# Reading a Binding Site, One Replacement at a Time

The target is a DUF433 domain-containing protein from bacteria, and the binder is a 64-residue minibinder.

Target: MLTATNIGTLITCSPDVGNGRPMIAGTRTSVSRVVVLYKQGANAEEITRRISHLNLAQVYAALAYYHANRDQIENELAQAEAEYWTLAELHSFATD

Starting binder: MINIKQIVSFLAYIIKELRENKGDKKVKKSAKKVLKVIIRLLDMYDDEYEDLEDYIDEIEDLLQ

Predicted structure:
């Protein structure tokens, strides 16, 4: 009988959740969300305070996933930033 | 980087367009596309998403 958490089950990539993006299992929080805070300088404990439904195991699993899949996550972040600037341009044009 | 104040401005703009163009299906279709992008950005970048729920609820009501 297993009494320990399988760390690999803390991150899921289901097409039904987050459109297949890596998510923290059982939540709507993506790995990318955790990585954004991490890149802004937050440590894991600060991240659990910012995203209060997460525990340290979930945060560390997301960060481990990021470091193991860095190209994937960096591409997701770059795509999100590109979409943001597209919206900013449309909004600026419309409000001029 | 991504700024919450700017996201609020995007949401307010969508509400304004939907109100000024009630019943215009092209405006509704465009608003739905923009809203999907905004929700994805919020899921990735915003710690205080709750402040924006009223805006999103209003847009969803206007899209009905």
């Amino acid at each position: 009988m297993l009494t320990a958490t399988n760390i690999g089950t803390l991150i899921t990539c289901s097409p039904d959740v987050g459109n297949g993006r890596p998510m923290i299992a059982g939540t709507r929080t993506s790995v990318s969300r955790v990585v954004v805070l991490y890149k802004q300088g937050a440590n894991a404990e600060e991240i659990t305070r910012r995203i209060s439904h997460l525990n340290l195991a979930q945060v560390y699993a997301a960060l481990a996933y990021y470091h193991a899949n860095r190209d994937q996550i960096e591409n997701e972040l770059a795509q999100a930033e590109a979409e943001y600037w597209t919206l900013a341009e449309l909004h600026s044009f419309a409000t001029d | 980087m991504i700024n919450i104040k700017q996201i609020v401005s995007f949401l307010a703009y969508i509400i304004k367009e939907l109100r000024e163009n009630k019943g215009d299906k092209k405006v509704k279709k465009s608003a739905k596309k923009v809203l999907k992008v905004i929700i994805r950005l919020l899921d990735m970048y915003d710690d205080e998403y709750e402040d924006l729920e009223d805006y999103i609820d209003e847009i969803e009501d206007l899209l009905q």

The target site has a greasy strip along one helix, including Leu77, Ala80, Tyr84, Leu87, Ala88 and His91. Beside it lie charged residues, notably Arg21, Arg28, Arg33, Arg50 and Glu83. The binder covers the site mainly with helices 1 and 2, with helix 3 near Arg28. No laboratory measurements were made: the structures and the binding outcomes are all computed.

Each candidate alters the incumbent, the best design so far. The starting binder is the first incumbent.

## The far half of helix 2

Q: A candidate carries p.Asp43Gln, p.Met44Ile and p.Asp46Ala. In the incumbent, Asp43 lies near the target's Ser30 and Arg33, Met44 rests on its Leu77 and Ala80, and Asp46 grazes Arg33. Following these replacements, how does the binder compare with the incumbent?

A: It is predicted to bind better, and becomes the incumbent. Gln43 now hydrogen-bonds to the target's Arg21, touches Met23, and pairs through its backbone with Ser30. Ile44 shifts to Ser32, while Ala46 still grazes Arg33. Glutamine's polarity probably suits this spot, but the three changes can't be separated.

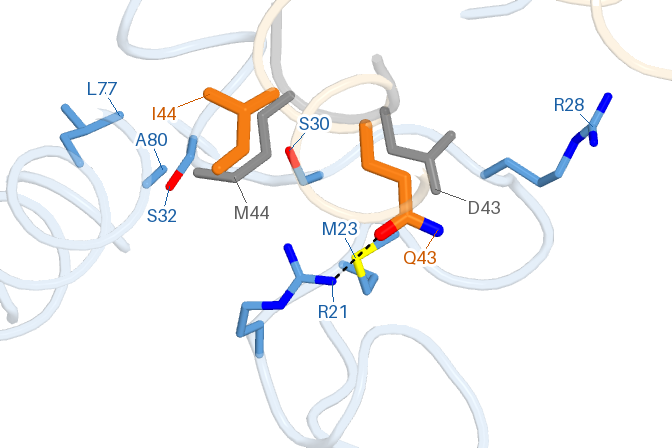
In p.Met44Ile and p.Asp43Gln, the old side chains are gray, the new ones orange, and target residues such as Arg21, Ser30, Ser32 and Leu77 blue. Only one of the repeated predictions is pictured each time, with dashes for its possible hydrogen bonds; the text counts only contacts that most of the models share.

Q: What do p.Ser9Asn, p.Leu41Val and p.Tyr49His do to predicted binding? Leu41 sits against the target's Ala80 and Tyr84, while Ser9 and Tyr49 make only slight contact with His91 and Arg28.

A: They weaken it, so the incumbent stays. The model can't settle where the new residues sit, so contacts don't explain the result. Valine's smaller side chain may fill less of the greasy strip.

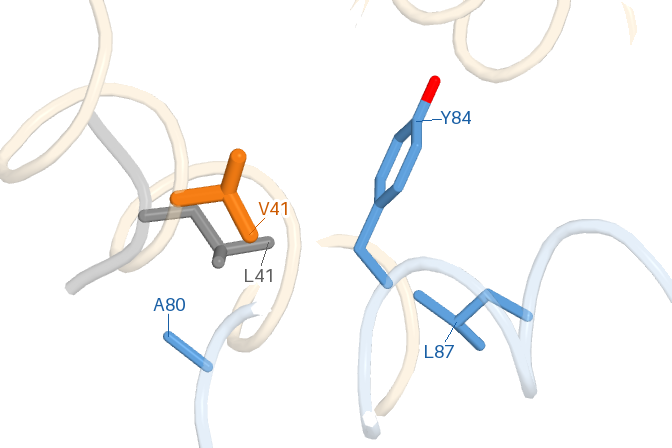
p.Leu41Val is shown with the target's Ala80, Tyr84 and Leu87.

Q: What happens to predicted binding if we go with p.Met1Trp, p.Arg40Asp and p.Gln43Asn? Met1 grazes the target's Tyr84 and Trp85. Arg40 forms a salt bridge with Glu83 and lies against Arg21 and Gln79. Gln43 holds Arg21, Met23 and Ser30.

A: It gets weaker, and the incumbent stays. Trp1 gains a hydrogen bond to the target's Glu81, and Asp40 a salt bridge with Arg21, but the bridge to Glu83 is gone. Asn43 keeps only its backbone bond to Ser30. Reversing the charge at position 40 probably hurts beside Glu83, though the trio hides each share.

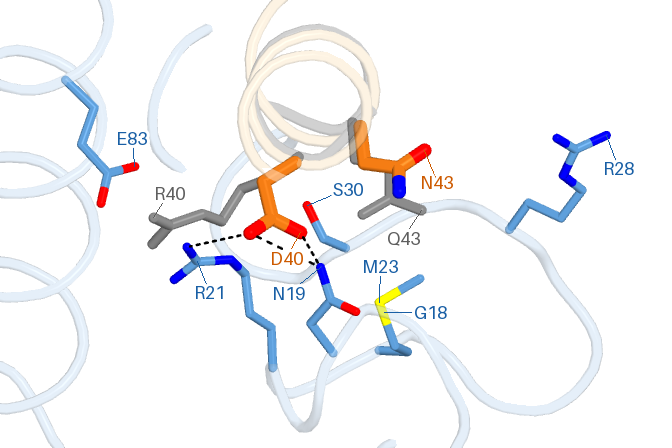
p.Arg40Asp and p.Gln43Asn are shown among target residues including Arg21, Ser30 and Glu83.

## Helix 1 and the first residue

Q: Following p.Phe10Trp, how does the binder compare with the incumbent? Phe10 lies against the target's Tyr84, Leu87, Ala88 and His91.

A: It is predicted to bind better, and takes over as the incumbent. Trp10 touches the same four residues, and this replacement stands alone, so the gain belongs to it. Tryptophan's larger aromatic surface probably covers the greasy strip more fully.

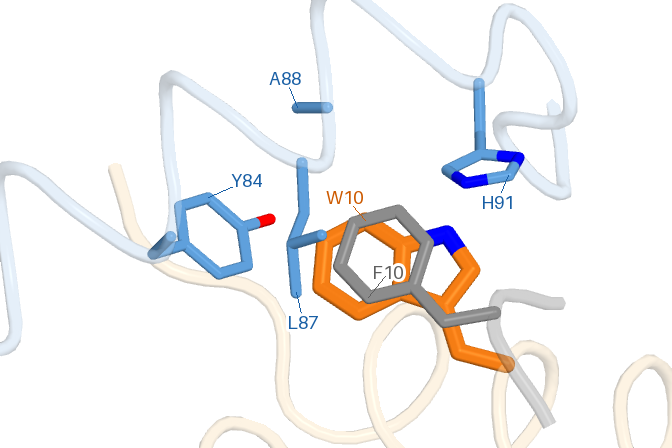
p.Phe10Trp is shown against the target's Tyr84, Leu87, Ala88 and His91.

Q: What does p.Met1Pro do to predicted binding? Met1 has only slight contact with the target's Tyr84 and Trp85.

A: Nothing notable; it holds steady, and the incumbent stays. Pro1 grazes the same two residues. A side chain with so little contact probably has little to lose.

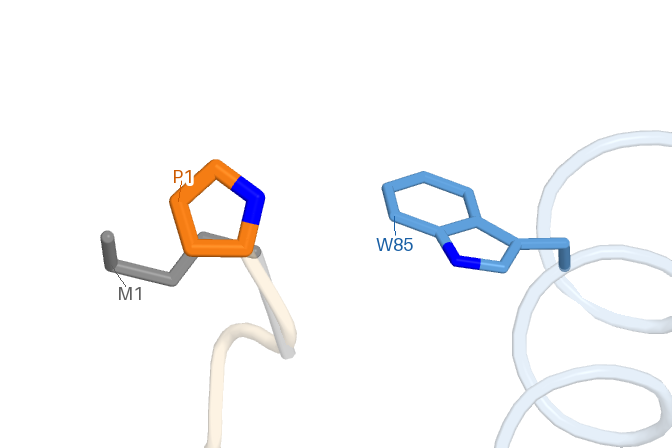
p.Met1Pro is shown beside the target's Trp85.

## Along helix 2 and into the loop

Q: What happens to predicted binding if we go with p.Val37Asn and p.Glu48Thr? Val37 rests on the target's Glu83 and Leu87, and Glu48 hydrogen-bonds to Ser52, both its side chain and its backbone.

A: It gets weaker, and the incumbent stays. Asn37 only grazes Glu83 and Leu87, and Thr48 has no lasting contact. Polar asparagine is probably a poor partner for leucine, but the loss at position 48 may matter too.

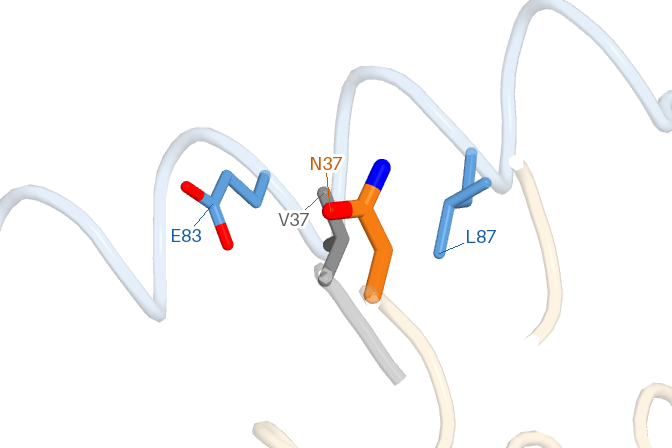
p.Val37Asn is shown facing the target's Glu83 and Leu87.

Q: Following p.Arg40Lys and p.Tyr49Phe, how does the binder compare with the incumbent? Arg40 bridges to the target's Glu83 and lies against Arg21, while Tyr49 rests on Arg28.

A: It is expected to bind comparably, and the incumbent stays. Lys40 keeps the bridge to Glu83 and the contact with Arg21, adding Ala80; Phe49 still covers Arg28. Keeping the positive charge at position 40 probably helps explain the even result.

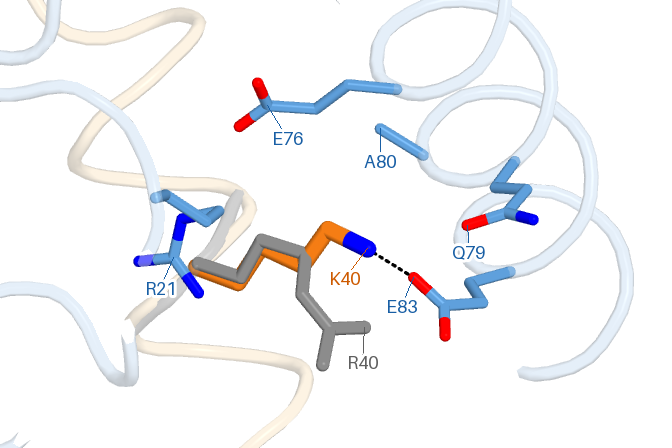
p.Arg40Lys is shown among the target's Arg21, Glu76, Gln79, Ala80 and Glu83.

Q: What do p.Ser9Asp, p.Gln43Leu and p.Ile44Lys do to predicted binding? Ser9 has no steady contact. Gln43 holds the target's Arg21, Met23 and Ser30, while Ile44 touches Ser32 and pairs through its backbone with Arg33.

A: They weaken it greatly, and the incumbent stays. The model finds no reliable placement for the new residues. Leucine can't replace glutamine's side-chain hydrogen bond, which may be part of the story, but the three effects remain tangled.

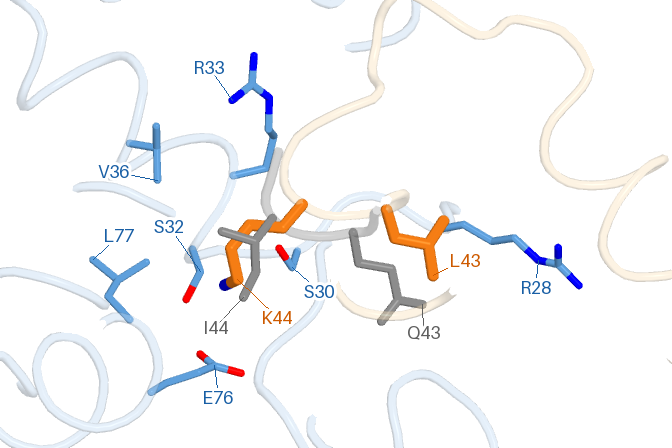
p.Ile44Lys and p.Gln43Leu are laid onto the earlier design's pose, near target residues including Ser30, Ser32, Arg33 and Leu77.

Q: What happens to predicted binding if we go with p.Val34Ile? Val34 only grazes the target's Leu87.

A: Nothing really; it is roughly unchanged, and the incumbent stays. Ile34 also just grazes Leu87. The added bulk is small, and it seems to find no new partner.

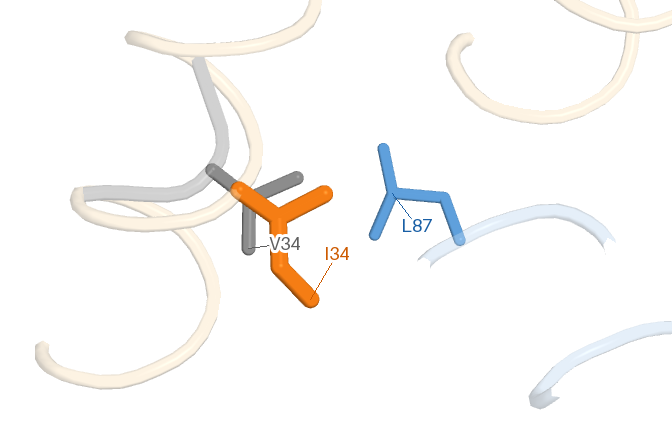
p.Val34Ile is shown beside the target's Leu87.

## Helix 1 beside Trp10

Q: Following p.Gln6Trp, how does the binder compare with the incumbent? Gln6 rests on the target's Tyr84.

A: It is predicted to bind worse, and the incumbent stays. Trp6 reaches Tyr84, Leu87, Ala88 and His91, with a hydrogen bond to His91. Yet the binder's Trp10 loses Tyr84 and Ala88, and its Asp47 loses Arg50. The second bulky ring probably competes with Trp10 for the same surface.

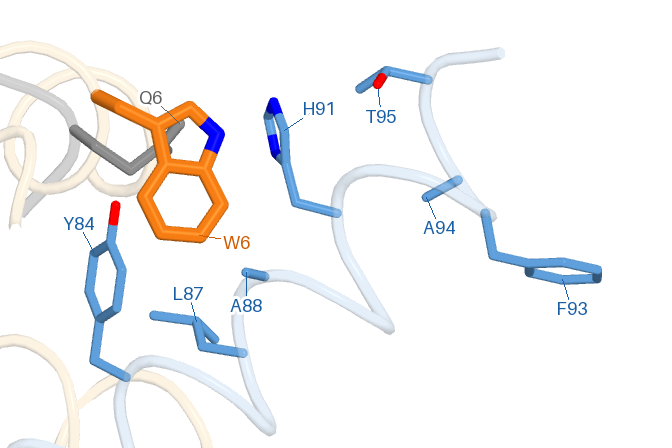
p.Gln6Trp is shown among target residues including Tyr84, Leu87, Ala88 and His91.

## The helix 2 face and the Arg28 corner

Q: What do p.Ala12Glu, p.Val37Ile and p.Arg40Lys do to predicted binding? Ala12 has no steady contact, Val37 rests on the target's Glu83 and Leu87, and Arg40 bridges to Glu83 and touches Arg21.

A: They strengthen it, and this candidate becomes the incumbent. Glu12 still touches nothing steadily, Ile37 keeps both of valine's partners, and Lys40 keeps its bridge while adding Ala80. Isoleucine's extra greasy bulk may help against Leu87, but the gain belongs to the set.

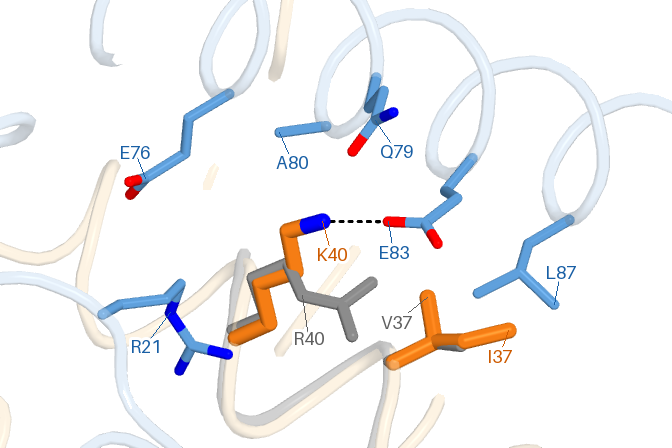
p.Arg40Lys and p.Val37Ile are shown with target residues including Arg21, Ala80, Glu83 and Leu87.

Q: What happens to predicted binding if we go with p.Tyr49Phe alone? Tyr49 covers the target's Arg28 and hydrogen-bonds to it.

A: It gets weaker, and the incumbent stays. Phe49 still covers Arg28 but lacks the hydroxyl, and contacts made by the binder's Ile2, Asn3 and Ile7 also fade. The missing hydrogen bond may contribute, though the same replacement came out even alongside p.Arg40Lys.

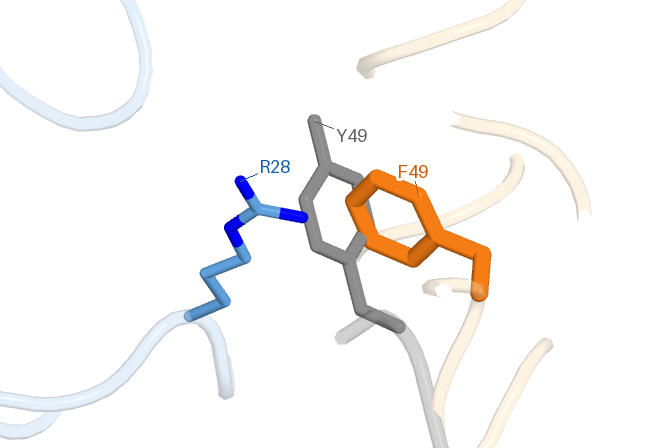
p.Tyr49Phe is shown at the target's Arg28.

Q: Following p.Leu41Trp, p.Ile44Glu and p.Glu48Tyr, how does the binder compare with the incumbent? Leu41 rests on the target's Ala80 and Tyr84, Ile44 on Ser32, and Glu48 grazes Arg33 and Arg50.

A: It is predicted to bind far worse, and the incumbent stays. None of the new residues has a trustworthy placement, so the contacts can't say why. Tryptophan may be too bulky for leucine's place, but that is only one of three suspects.

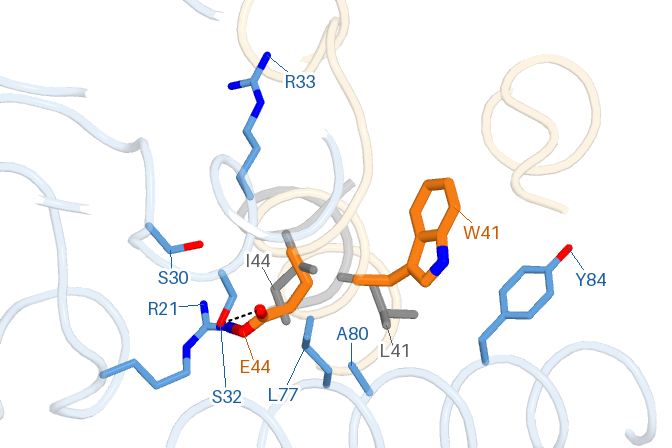
p.Ile44Glu and p.Leu41Trp are shown among target residues including Ser32, Leu77, Ala80 and Tyr84.

Q: What do p.Ser9Val, p.Ser30Ala and p.Tyr49Pro do to predicted binding? The binder's Ser9 and Ser30 have no steady contact, while Tyr49 covers and hydrogen-bonds to the target's Arg28.

A: They strengthen it, and this candidate becomes the incumbent. Val9 grazes His91, Ala30 touches nothing steadily, and Pro49 only grazes Arg28. Ile44 gains contact with Glu76. The contacts don't clearly explain the gain, which comes despite losing tyrosine's hydrogen bond.

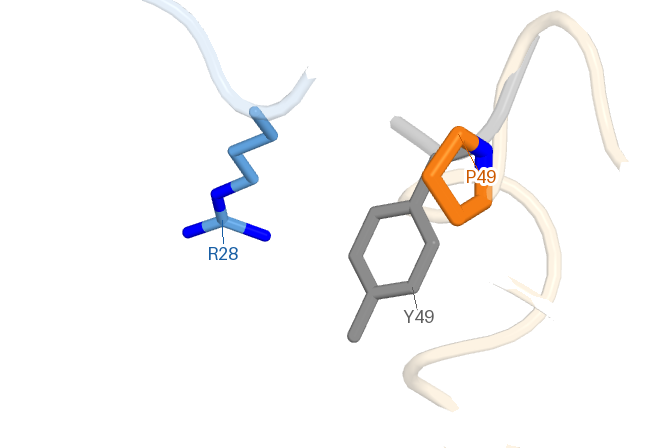
p.Tyr49Pro is shown at the target's Arg28.

Q: What happens to predicted binding if we go with p.Ile7Phe, p.Lys32Arg and p.Glu50Asp? Ile7 rests on the target's Tyr84, Lys32 has no steady contact, and Glu50 grazes Arg28.

A: Nothing really; it is roughly unchanged, and the incumbent stays. Phe7 keeps Tyr84, Arg32 stays free, and Asp50 forms a salt bridge with Arg28. Contacts lost by the binder's Ile2 and Tyr45 may offset that bridge.

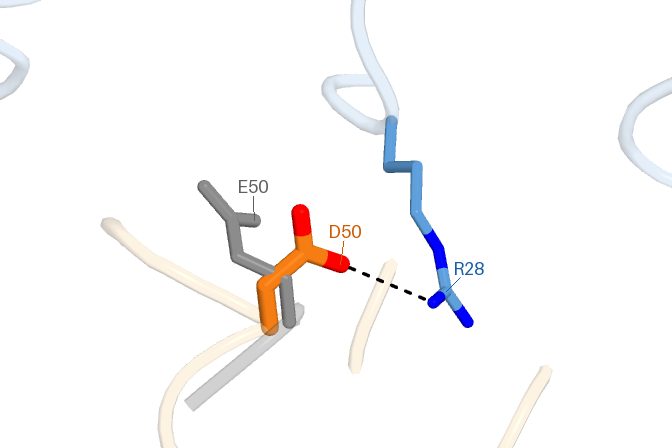
p.Glu50Asp is shown beside the target's Arg28.

Q: Following p.Pro49Phe, p.Glu50Asp and p.Glu53Gln, how does the binder compare with the incumbent? Pro49 and Glu50 graze the target's Arg28, and Glu53 forms a salt bridge with it.

A: It is expected to bind comparably, and the incumbent stays. Phe49 covers Arg28, Asp50 takes up a salt bridge, and Gln53 keeps a hydrogen bond. One acid appears to stand in for the other, leaving the charge pairing much as it was.

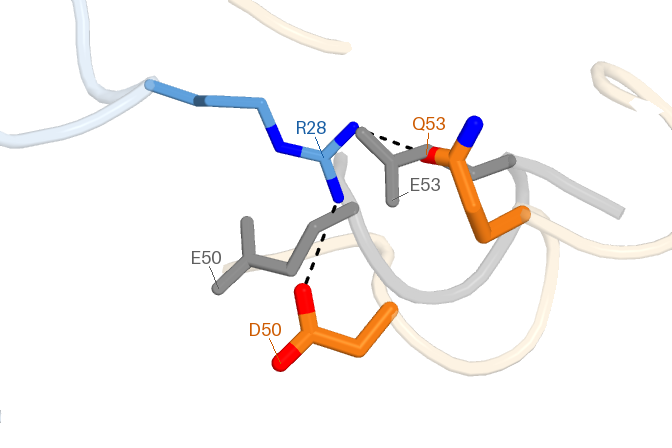
p.Glu53Gln and p.Glu50Asp are shown around the target's Arg28.

## The Tyr84 end and the Arg33 end

Q: What do p.Met1Ser and p.Gln6Asp do to predicted binding? Met1 grazes the target's Tyr84 and Trp85, and Gln6 rests on Tyr84.

A: They strengthen it, and this candidate becomes the incumbent. Ser1 grazes the same pair, while Asp6 stays against Tyr84 and adds a hydrogen bond to it. That small polar contact may help, though the two changes came together.

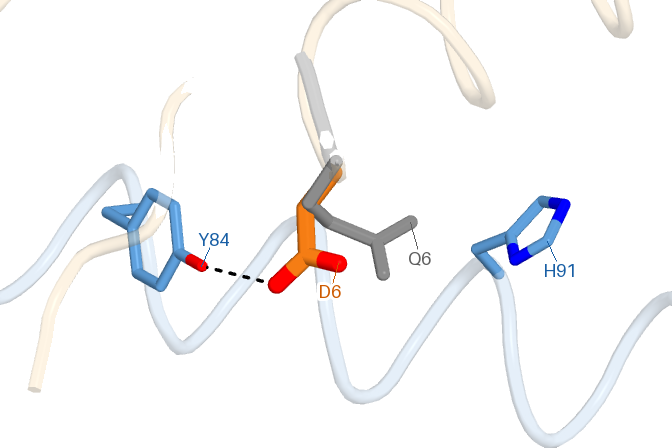
p.Gln6Asp is shown near the target's Tyr84 and His91.

Q: What happens to predicted binding if we go with p.Ile37Val and p.Asp47His? Ile37 rests on the target's Glu83 and Leu87, while Asp47 forms salt bridges with Arg33 and Arg50.

A: It gets much weaker, and the incumbent stays. Val37 keeps both partners, but His47 has only a backbone hydrogen bond to Arg33. Losing aspartate's negative charge between two arginines is a likely cause, though the smaller valine may add to it.

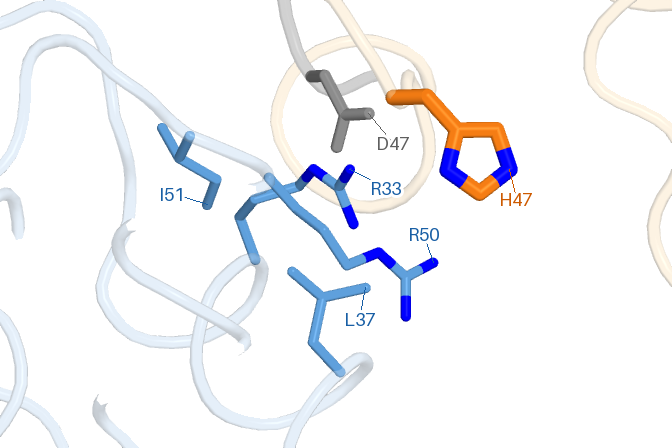
p.Asp47His is shown with the target's Arg33, Leu37, Arg50 and Ile51.

## The assembled complex

The last incumbent, with p.Met1Ser and p.Gln6Asp, is the overall best, and is predicted to bind far better than the starting binder.

Final binder: SINIKDIVVWLEYIIKELRENKGDKKVKKAAKKVLKIIIKLLQIYADEPEDLEDYIDEIEDLLQ

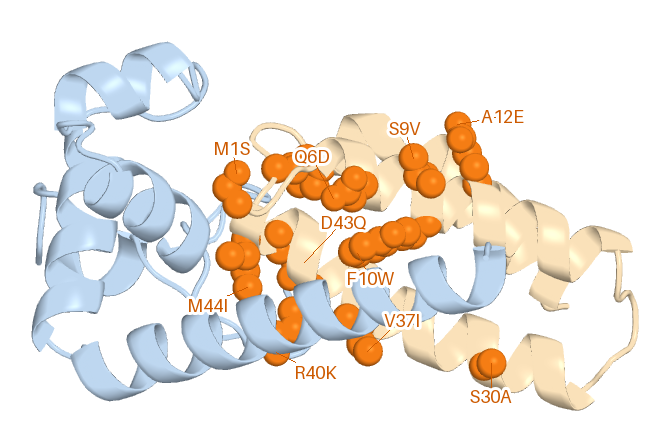
The whole final complex has the target in pale blue and the binder in pale orange, with side chains that differ from the start as orange spheres.

## What this target wants from a binder

The predictions favor one broad aromatic at position 10, laid over the target's Tyr84, Leu87, Ala88 and His91. That is the clearest lesson, because p.Phe10Trp was tested alone. A second tryptophan at position 6 is disfavored; a small polar residue there looks better, with aspartate's share uncertain.

On helix 2, they favor greasy side chains at 37, 41 and 44. Isoleucine looks suitable at 37 and 44, and leucine at 41, but every test at these positions was part of a group. Position 40 wants a positive charge near Glu83, and glutamine suits 43, beside Arg21 and Ser30. Asp47 appears worth keeping for Arg33 and Arg50.

Positions 1 and 34 look tolerant of the modest changes tried. Around Arg28, acids at 50 or 53 can pair with the arginine, but position 49 gives mixed signals, so no firm rule follows. Above all, avoid placing charge or polarity against the greasy strip, and don't count contacts as proof: Trp6 gained several and was still predicted to bind worse.